Engineer: The target is a SCO family protein from Pseudomonadota: MLTACSEPAQFKSTDISGADWGKDFALVDHNGIPRGLKDFRGKAVLVFFGYTQCPDVCPTTLASMRDALALMGGDASRVQVVFITLDPARDSAELLAQYVPAFHPSFLGLRGDEAGTAELAKDFRVFYSKQVGTTPNSYSIDHSTGSYVFDPQGRLRLLVRHGELPGNVAADLKLLLAGK

The starting minibinder is: GISLEELIRLFLREYYRYSPRRNDPATAKYYFLFFRNRFPEEFEELRKRYSEEELFRIFEREFFRQ

A model of the two together, with the target as the first chain:
């Protein structure tokens, strides 16, 4: 019989604690309010990079995060989901305000300019490229998937893969909120 | 031409793939906004005959039939 009183946390998602990248952001949310990671201390923060003309990954991710929060009961109030657009040219603050809160009223859509977006994506190791469509405004964006999770102290902790089950996300978030 | 419902079905066949959330109103709204912003000239032509709310209700109905 093992008598260990403190086991290491076992996350369902990839533990990336100690990474020297992806440490912060500074953008404007869909309500016009400047936001950085420091504004969410005391909460676990899940950051997802996408855009509103993404045919699959983005709506699936946002719906899954809503479902994860629903599994967390009262703990959901200690989670902030942040959607960062890779497509500021088409994703206006007005559009983000219609799109992002439709999934959950607490979700925030964040937007920068083109250069700032590219710099931030590079810092988070998010790759993206436009794929030309039939007209200049019909492009798609191929991009890295996955969500980045910070603990309540603002430390980057987890990489949640696309397709992770909402129950697993909820369990990981609860561990972070418990100090693990 | 084609009816509004057929246009919506063609759009959904091209862009709505592999989603398990067919009865999710938030997902339906996502694709409606996608349709509106991807095809703005076509959307404005439809707006001559329908309010945006009417277009969303028709779109949502077709979305839930997928």
């Amino acid at each position: 019989m093992l008598t260990a009183c403190s086991e290491p946390a076992q996350f369902k998602s990839t533990d990336i604690s100690g990474a020297d990248w992806g440490k912060d952001f500074a953008l404007v949310d869909h309500n016009g309010i400047p936001r950085g990671l420091k504004d969410f201390r005391g909460k676990a923060v899940l950051v997802f990079f996408g855009y509103t003309q993404c045919p699959d990954v983005c709506p699936t991710t946002l719906a899954s995060m809503r479902d994860a929060l629903a599994l967390m009961g009262g703990d959901a109030s200690r989670v902030q989901v942040v959607f960062i657009t890779l497509d500021p040219a088409r994703d206006s603050a007005e559009l983000l305000a219609q799109y992002v809160p439709a999934f959950h009223p607490s979700f925030l859509g964040l937007r920068g300019d083109e250069a700032g977006t590219a710099e931030l994506a590079k810092d988070f190791r998010v790759f993206y490229s436009k794929q030309v469509g039939t007209t200049p405004n019909s492009y798609s964006i191929d991009h890295s998937t996955g969500s980045y999770v910070f603990d309540p102290q603002g430390r980057l902790r987890l990489l949640v893969r696309h397709g992770e089950l909402p129950g697993n996300v909820a369990a990981d978030l609860k561990l972070l909120l418990a100090g693990k | 031409g084609i009816s509004l419902e057929e246009l919506i079905r063609l759009f959904l066949r091209e862009y709505y793939r592999y989603s398990p959330r067919r009865n999710d109103p938030a997902t339906a709204k996502y694709y409606f906004l996608f349709f509106r912003n991807r095809f703005p000239e076509e959307f404005e032509e439809l707006r001559k005959r329908y309010s945006e709310e009417e277009l969303f209700r028709i779109f949502e109905r077709e979305f839930f039939r997928q």

Analyst: All structures and binding outcomes here are predictions, with no measured affinities behind them.

Engineer: Binder L33, in helix 2, rests against target L95, Q98 and Y99. What does L33I do?

Analyst: The calculation disfavors it and finds no reliable binding pose. Isoleucine branches closer to the backbone, which may spoil the fit.

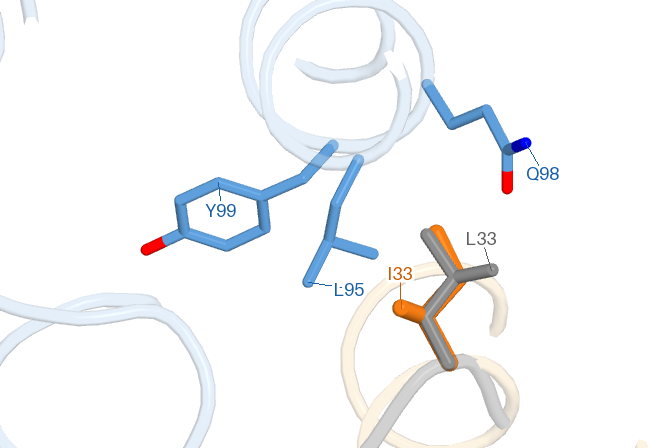
L33I near target L95, Q98 and Y99, with the old side chain gray, the new one orange and target residues blue. In every panel, a dashed line is a polar contact in that particular model; the discussion ignores those that don't recur across predictions.

Engineer: The binder's loop residue R21 touches target A63, hydrogen-bonds to S64 and forms a salt bridge with D67, close to the like-charged R66. How about R21M?

Analyst: It is disfavored, with no dependable pose. Methionine probably cannot replace those polar interactions.

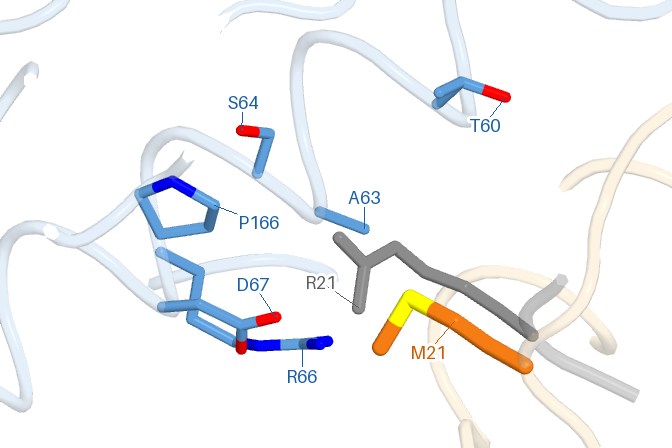
R21M beside target A63, S64, R66 and D67.

Engineer: Binder Y30, in helix 2, contacts target T52, C54, P59, Y99 and F103, and hydrogen-bonds to the backbone of Y51, T52 and C54. And Y30Q?

Analyst: That is strongly disfavored, and the binder's placement becomes uncertain. Glutamine can hydrogen-bond, but likely misses the ring's broad packing surface.

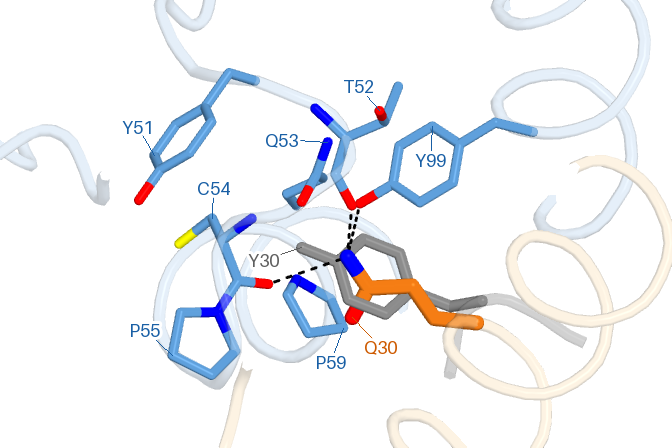
Y30Q among target Y51, T52, C54, P59 and Y99.

Engineer: What about S19N with F34M? Binder S19 grazes target D56 and T60, while F34 lies against Q53 and P55.

Analyst: The calculation favors the pair, which becomes the parent sequence. N19 makes no lasting contact. M34 keeps target Q53 and adds a backbone hydrogen bond to Y99, while binder Y18 gains contact with P55. A flexible methionine may let the helix settle, but neither mutation is tested alone.

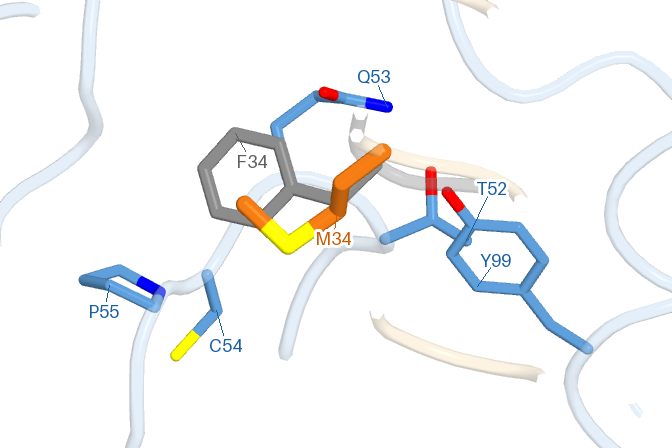
F34M near target Q53, P55 and Y99.

Engineer: Binder R36 hydrogen-bonds to target Q98. How does R36T fare?

Analyst: It is heavily disfavored, leaving no credible pose. Threonine is probably too short to reach Q98, and it suits helices less well.

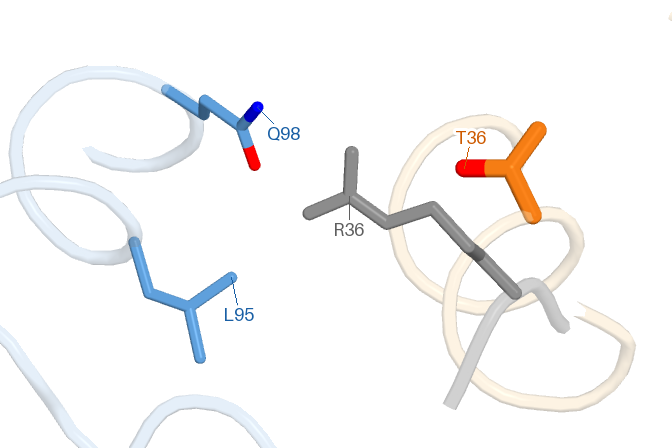
R36T beside target L95 and Q98.

Engineer: Suppose Y30M comes with L33Y. Binder Y30 now also touches target C58, and L33 meets Q98 and Y99.

Analyst: This variant is disfavored and has no trustworthy pose. Losing the ring at 30 or crowding position 33 could each be responsible.

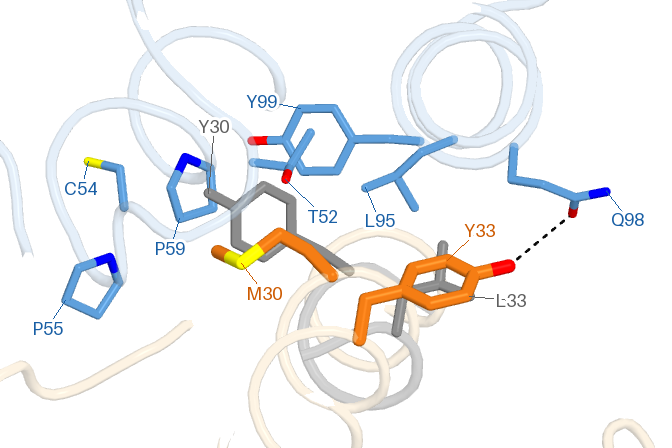
Y30M and L33Y near target C54, P59, Q98 and Y99.

Engineer: Binder R21 still contacts target A63, S64 and D67. What happens with R21Y?

Analyst: The calculation has no real preference, so the parent sequence stays. Y21 lies along target T60, A63, S64 and D67, hydrogen-bonding to D67 and the S64 backbone. That may only offset losing the salt bridge and binder Y18's contacts with target P55 and D56.

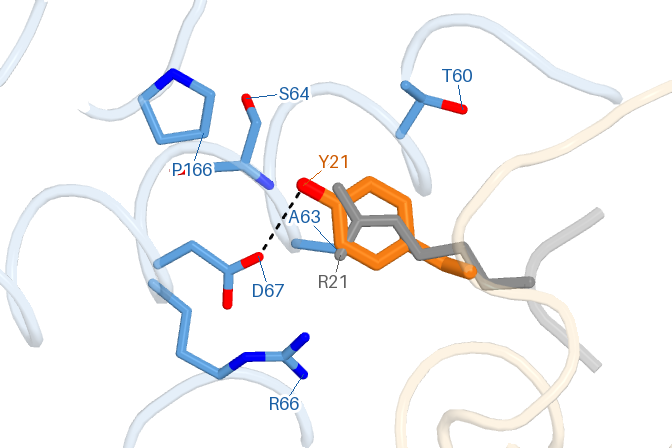
R21Y alongside target T60, A63, S64 and D67.

Engineer: And R21K with E52Q? Binder R21 pairs with target D67, and binder E52, in helix 4, only brushes Q98.

Analyst: Together they are strongly disfavored, with no convincing pose. Lysine keeps the charge but may lack arginine's reach and hydrogen-bond geometry. E52Q could also contribute.

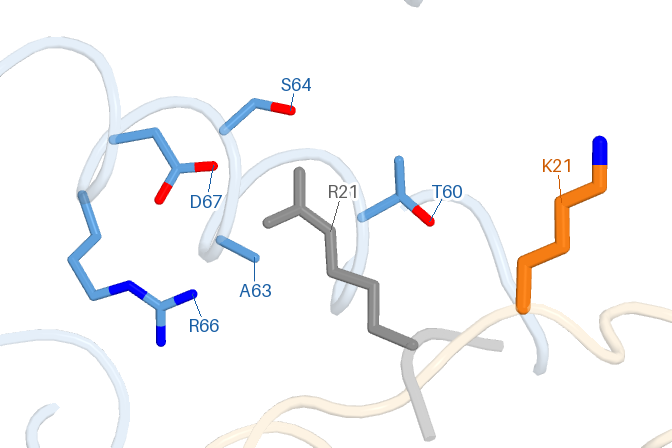
R21K laid onto the parent's pose, near target S64, R66 and D67.

Engineer: What does Y30W do, given binder Y30's packing and its hydrogen bonds to the target backbone at Y51, T52 and C54?

Analyst: It is favored and carried forward. W30 keeps only the C54 hydrogen bond, but retains most of the packing and reaches target L62 and F83. The larger ring seems to fill a hydrophobic pocket more fully, consistent with the glutamine and methionine results.

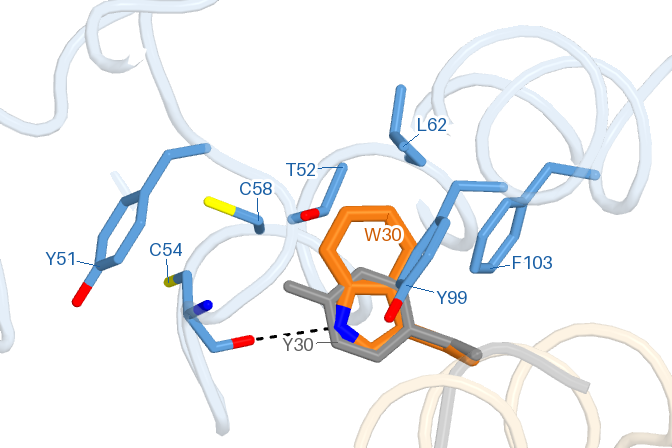
Y30W among target T52, C54, C58, L62, Y99 and F103.

Engineer: With W30 in place, binder R21 has the same partners, target A63, S64 and D67. How does R21Y fare here?

Analyst: Now the calculation favors it, and it joins the parent sequence. Y21 spans target T60, A63, S64 and D67 and hydrogen-bonds to D67. Binder W30 gains a hydrogen bond to the target's T52 backbone, and binder Y31 packs against P55. The ring's value apparently depends on how the rest of the binder sits.

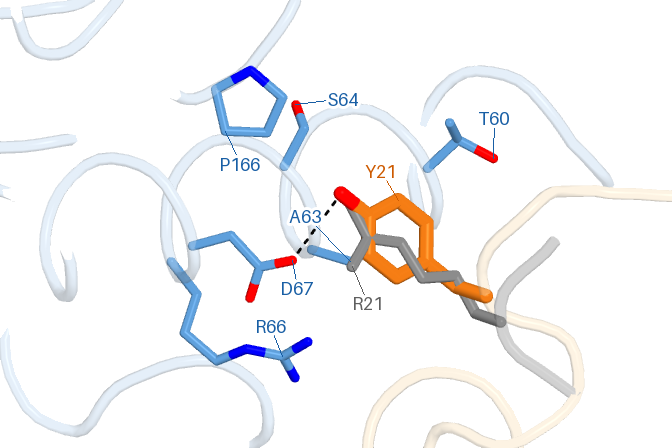
R21Y next to target T60, A63, S64 and D67.

Engineer: What about Y21H with N37H? Binder Y21 has those contacts, and N37 touches and hydrogen-bonds to target Q53.

Analyst: The combination is disfavored. H21 keeps target A63 and hydrogen-bonds to S64, but loses T60 and D67. H37 touches Q53 without the hydrogen bond. Either loss might explain it.

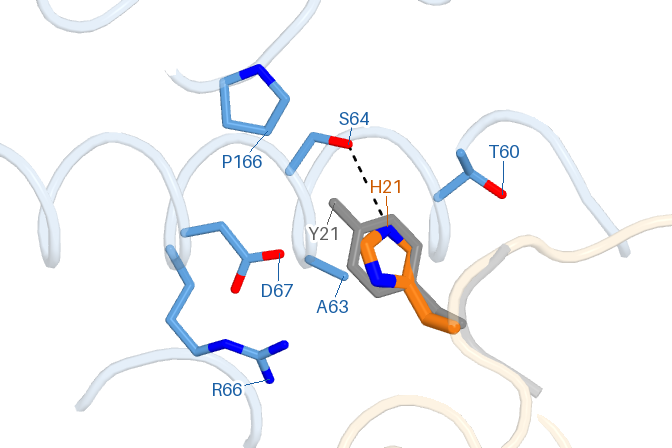
Y21H near target T60, A63, S64 and D67.

Engineer: Binder loop residues Y18 and P20 now have no stable target contact. What comes of Y18A with P20R?

Analyst: They are favored, and both are kept. A18 still has no steady partner, and R20 just skims target L165 and P166. Binder Y31 gains contact with target P59, and binder N37 a hydrogen bond to Y99. The loop may rearrange, though the mutated residues' own contacts explain little.

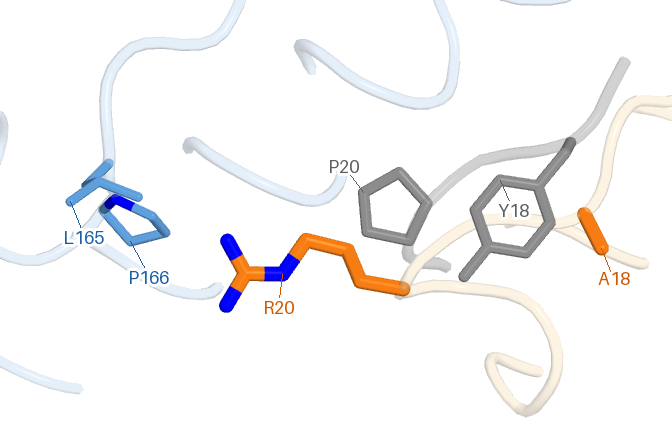
P20R and Y18A, with target L165 and P166.

Engineer: And N37D with F39Y? Binder N37 hydrogen-bonds to target Y99, while F39 makes no regular contact.

Analyst: The calculation favors this variant, making it the parent sequence. D37 keeps the hydrogen bond and packs against target L95 and Y99, while Y39 stays unengaged. Binder Y21, A26 and M34 lose packing with target D67, A102 and C54, respectively. Aspartate may accept the hydrogen bond more strongly, but its effect isn't isolated.

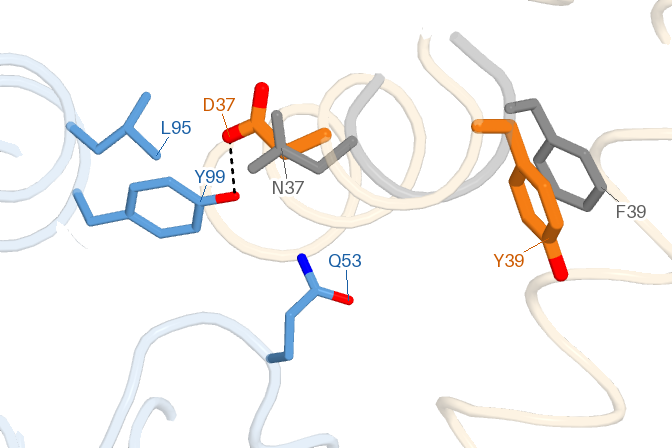
N37D and F39Y, with target Q53, L95 and Y99.

Engineer: How about Y21K with M34L? Binder Y21 contacts target T60, A63 and D67. M34 touches Q53 and P55, with a backbone hydrogen bond to Y99.

Analyst: That is sharply disfavored. L34 preserves methionine's contacts, but K21 holds none steadily. Binder W30 also loses packing with target Y51, and D37 with L95 and Y99. Lysine is the likelier cause, though M34L isn't cleared.

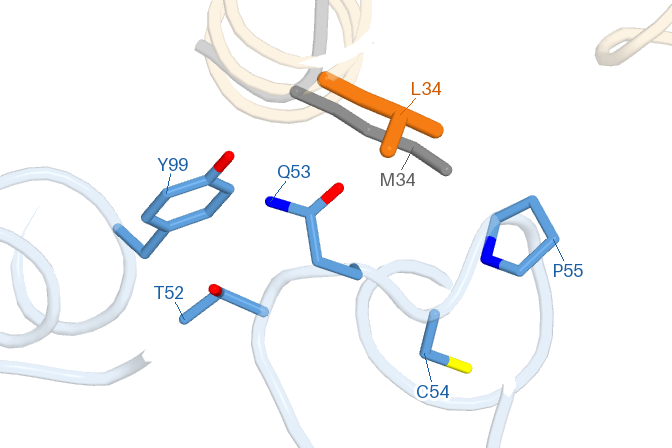
M34L beside target Q53, P55 and Y99.

Engineer: Binder A26 sits against target F103, and M34 against Q53 and P55. What do A26F and M34Y do?

Analyst: The calculation strongly disfavors them and cannot place the binder reliably. Crowding is plausible, perhaps more at 26, since the starting design accommodates a ring at 34.

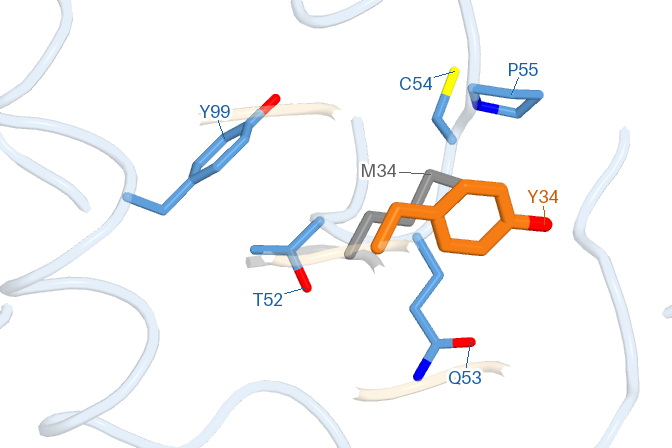
M34Y near target Q53, P55 and Y99.

Engineer: In the current parent sequence, binder R20 hydrogen-bonds to target H162. And R20L?

Analyst: It is neither favored nor disfavored, so R20 stays. L20 only grazes target T60, but binder Y31 and the A18 backbone gain hydrogen bonds to target D56, possibly compensating for the lost bond.

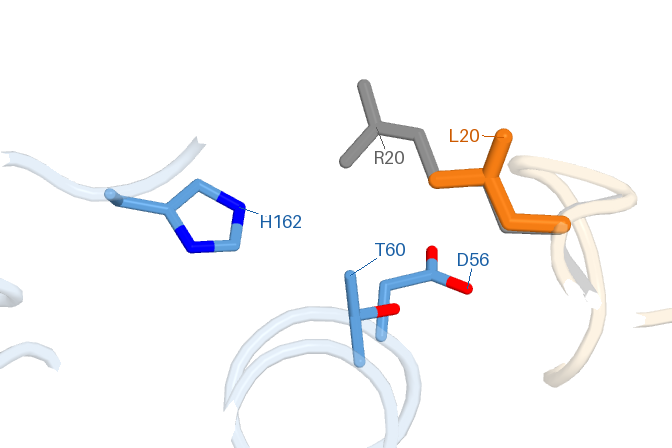
R20L with target D56, T60 and H162.

Engineer: What about A26M with Y31H? Binder A26 touches target F103. Y31 packs against P55 and P59 and hydrogen-bonds to the P55 backbone.

Analyst: They are disfavored by a wide margin. M26 reaches target A102 as well as F103, and binder R17 and N19 gain contacts with D56, N19 also with T60. However, H31 keeps only the hydrogen bond, and binder W30 loses target Y51. Lost packing against the prolines or excess bulk at 26 may outweigh the additions.

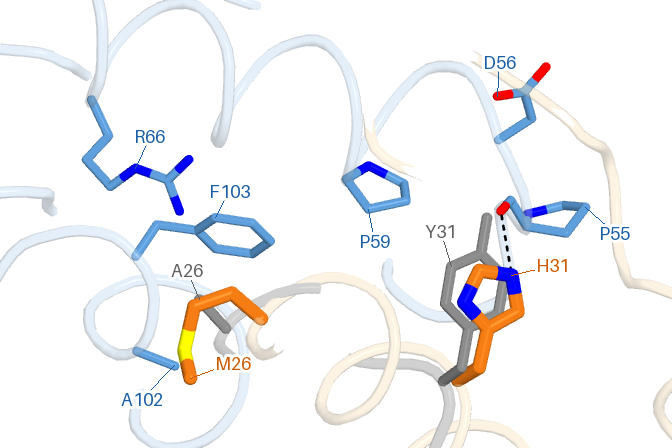
A26M and Y31H near target P55, P59, A102 and F103.

Engineer: Which design comes out best overall?

Analyst: The one carrying Y18A, S19N, P20R, R21Y, Y30W, F34M, N37D and F39Y. It is strongly favored over the start, with a confidently predicted interface: GISLEELIRLFLREYYRANRYRNDPATAKWYFLMFRDRYPEEFEELRKRYSEEELFRIFEREFFRQ

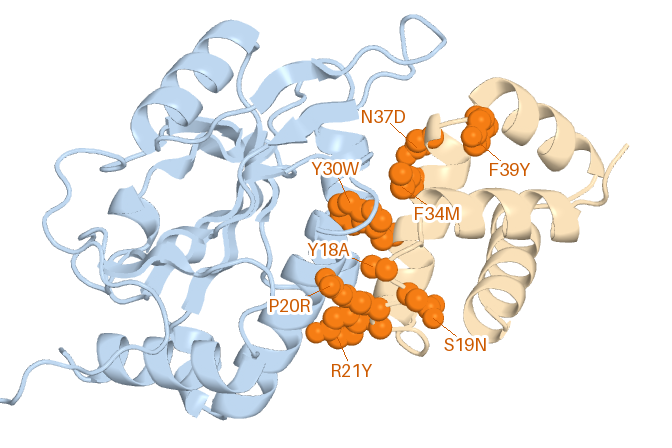
The final complex, with the target pale blue, the binder pale orange and side chains that differ from the start as orange spheres.

Engineer: So what does this target want from a binder?

Analyst: The predictions favor a large aromatic at binder position 30, with tryptophan best among those tried, packed among target Y51, T52, C58, P59, L62, F83, Y99 and F103. On the same helix, the favored design places Y31 over the target's P55 and P59, L33 against Q98 and Y99, and M34 against Q53 and P55. Its long R36 reaches target Q98, and D37 hydrogen-bonds to Y99.

In the binder's loop, position 21 seems to need both packing on target A63 and a polar tip that reaches D67. Arginine serves, and tyrosine is favored once W30 is present. Binder D24 pairs with target R66, though no variant tests it, and position 20 tolerates either arginine or leucine.

The predictions argue against glutamine at 30, isoleucine at 33, threonine at 36 and methionine at 21. With less certainty, because they appear only in paired mutations, they also discourage lysine or histidine at 21, methionine at 30, histidine at 31 and bulky replacements for the small alanine at 26.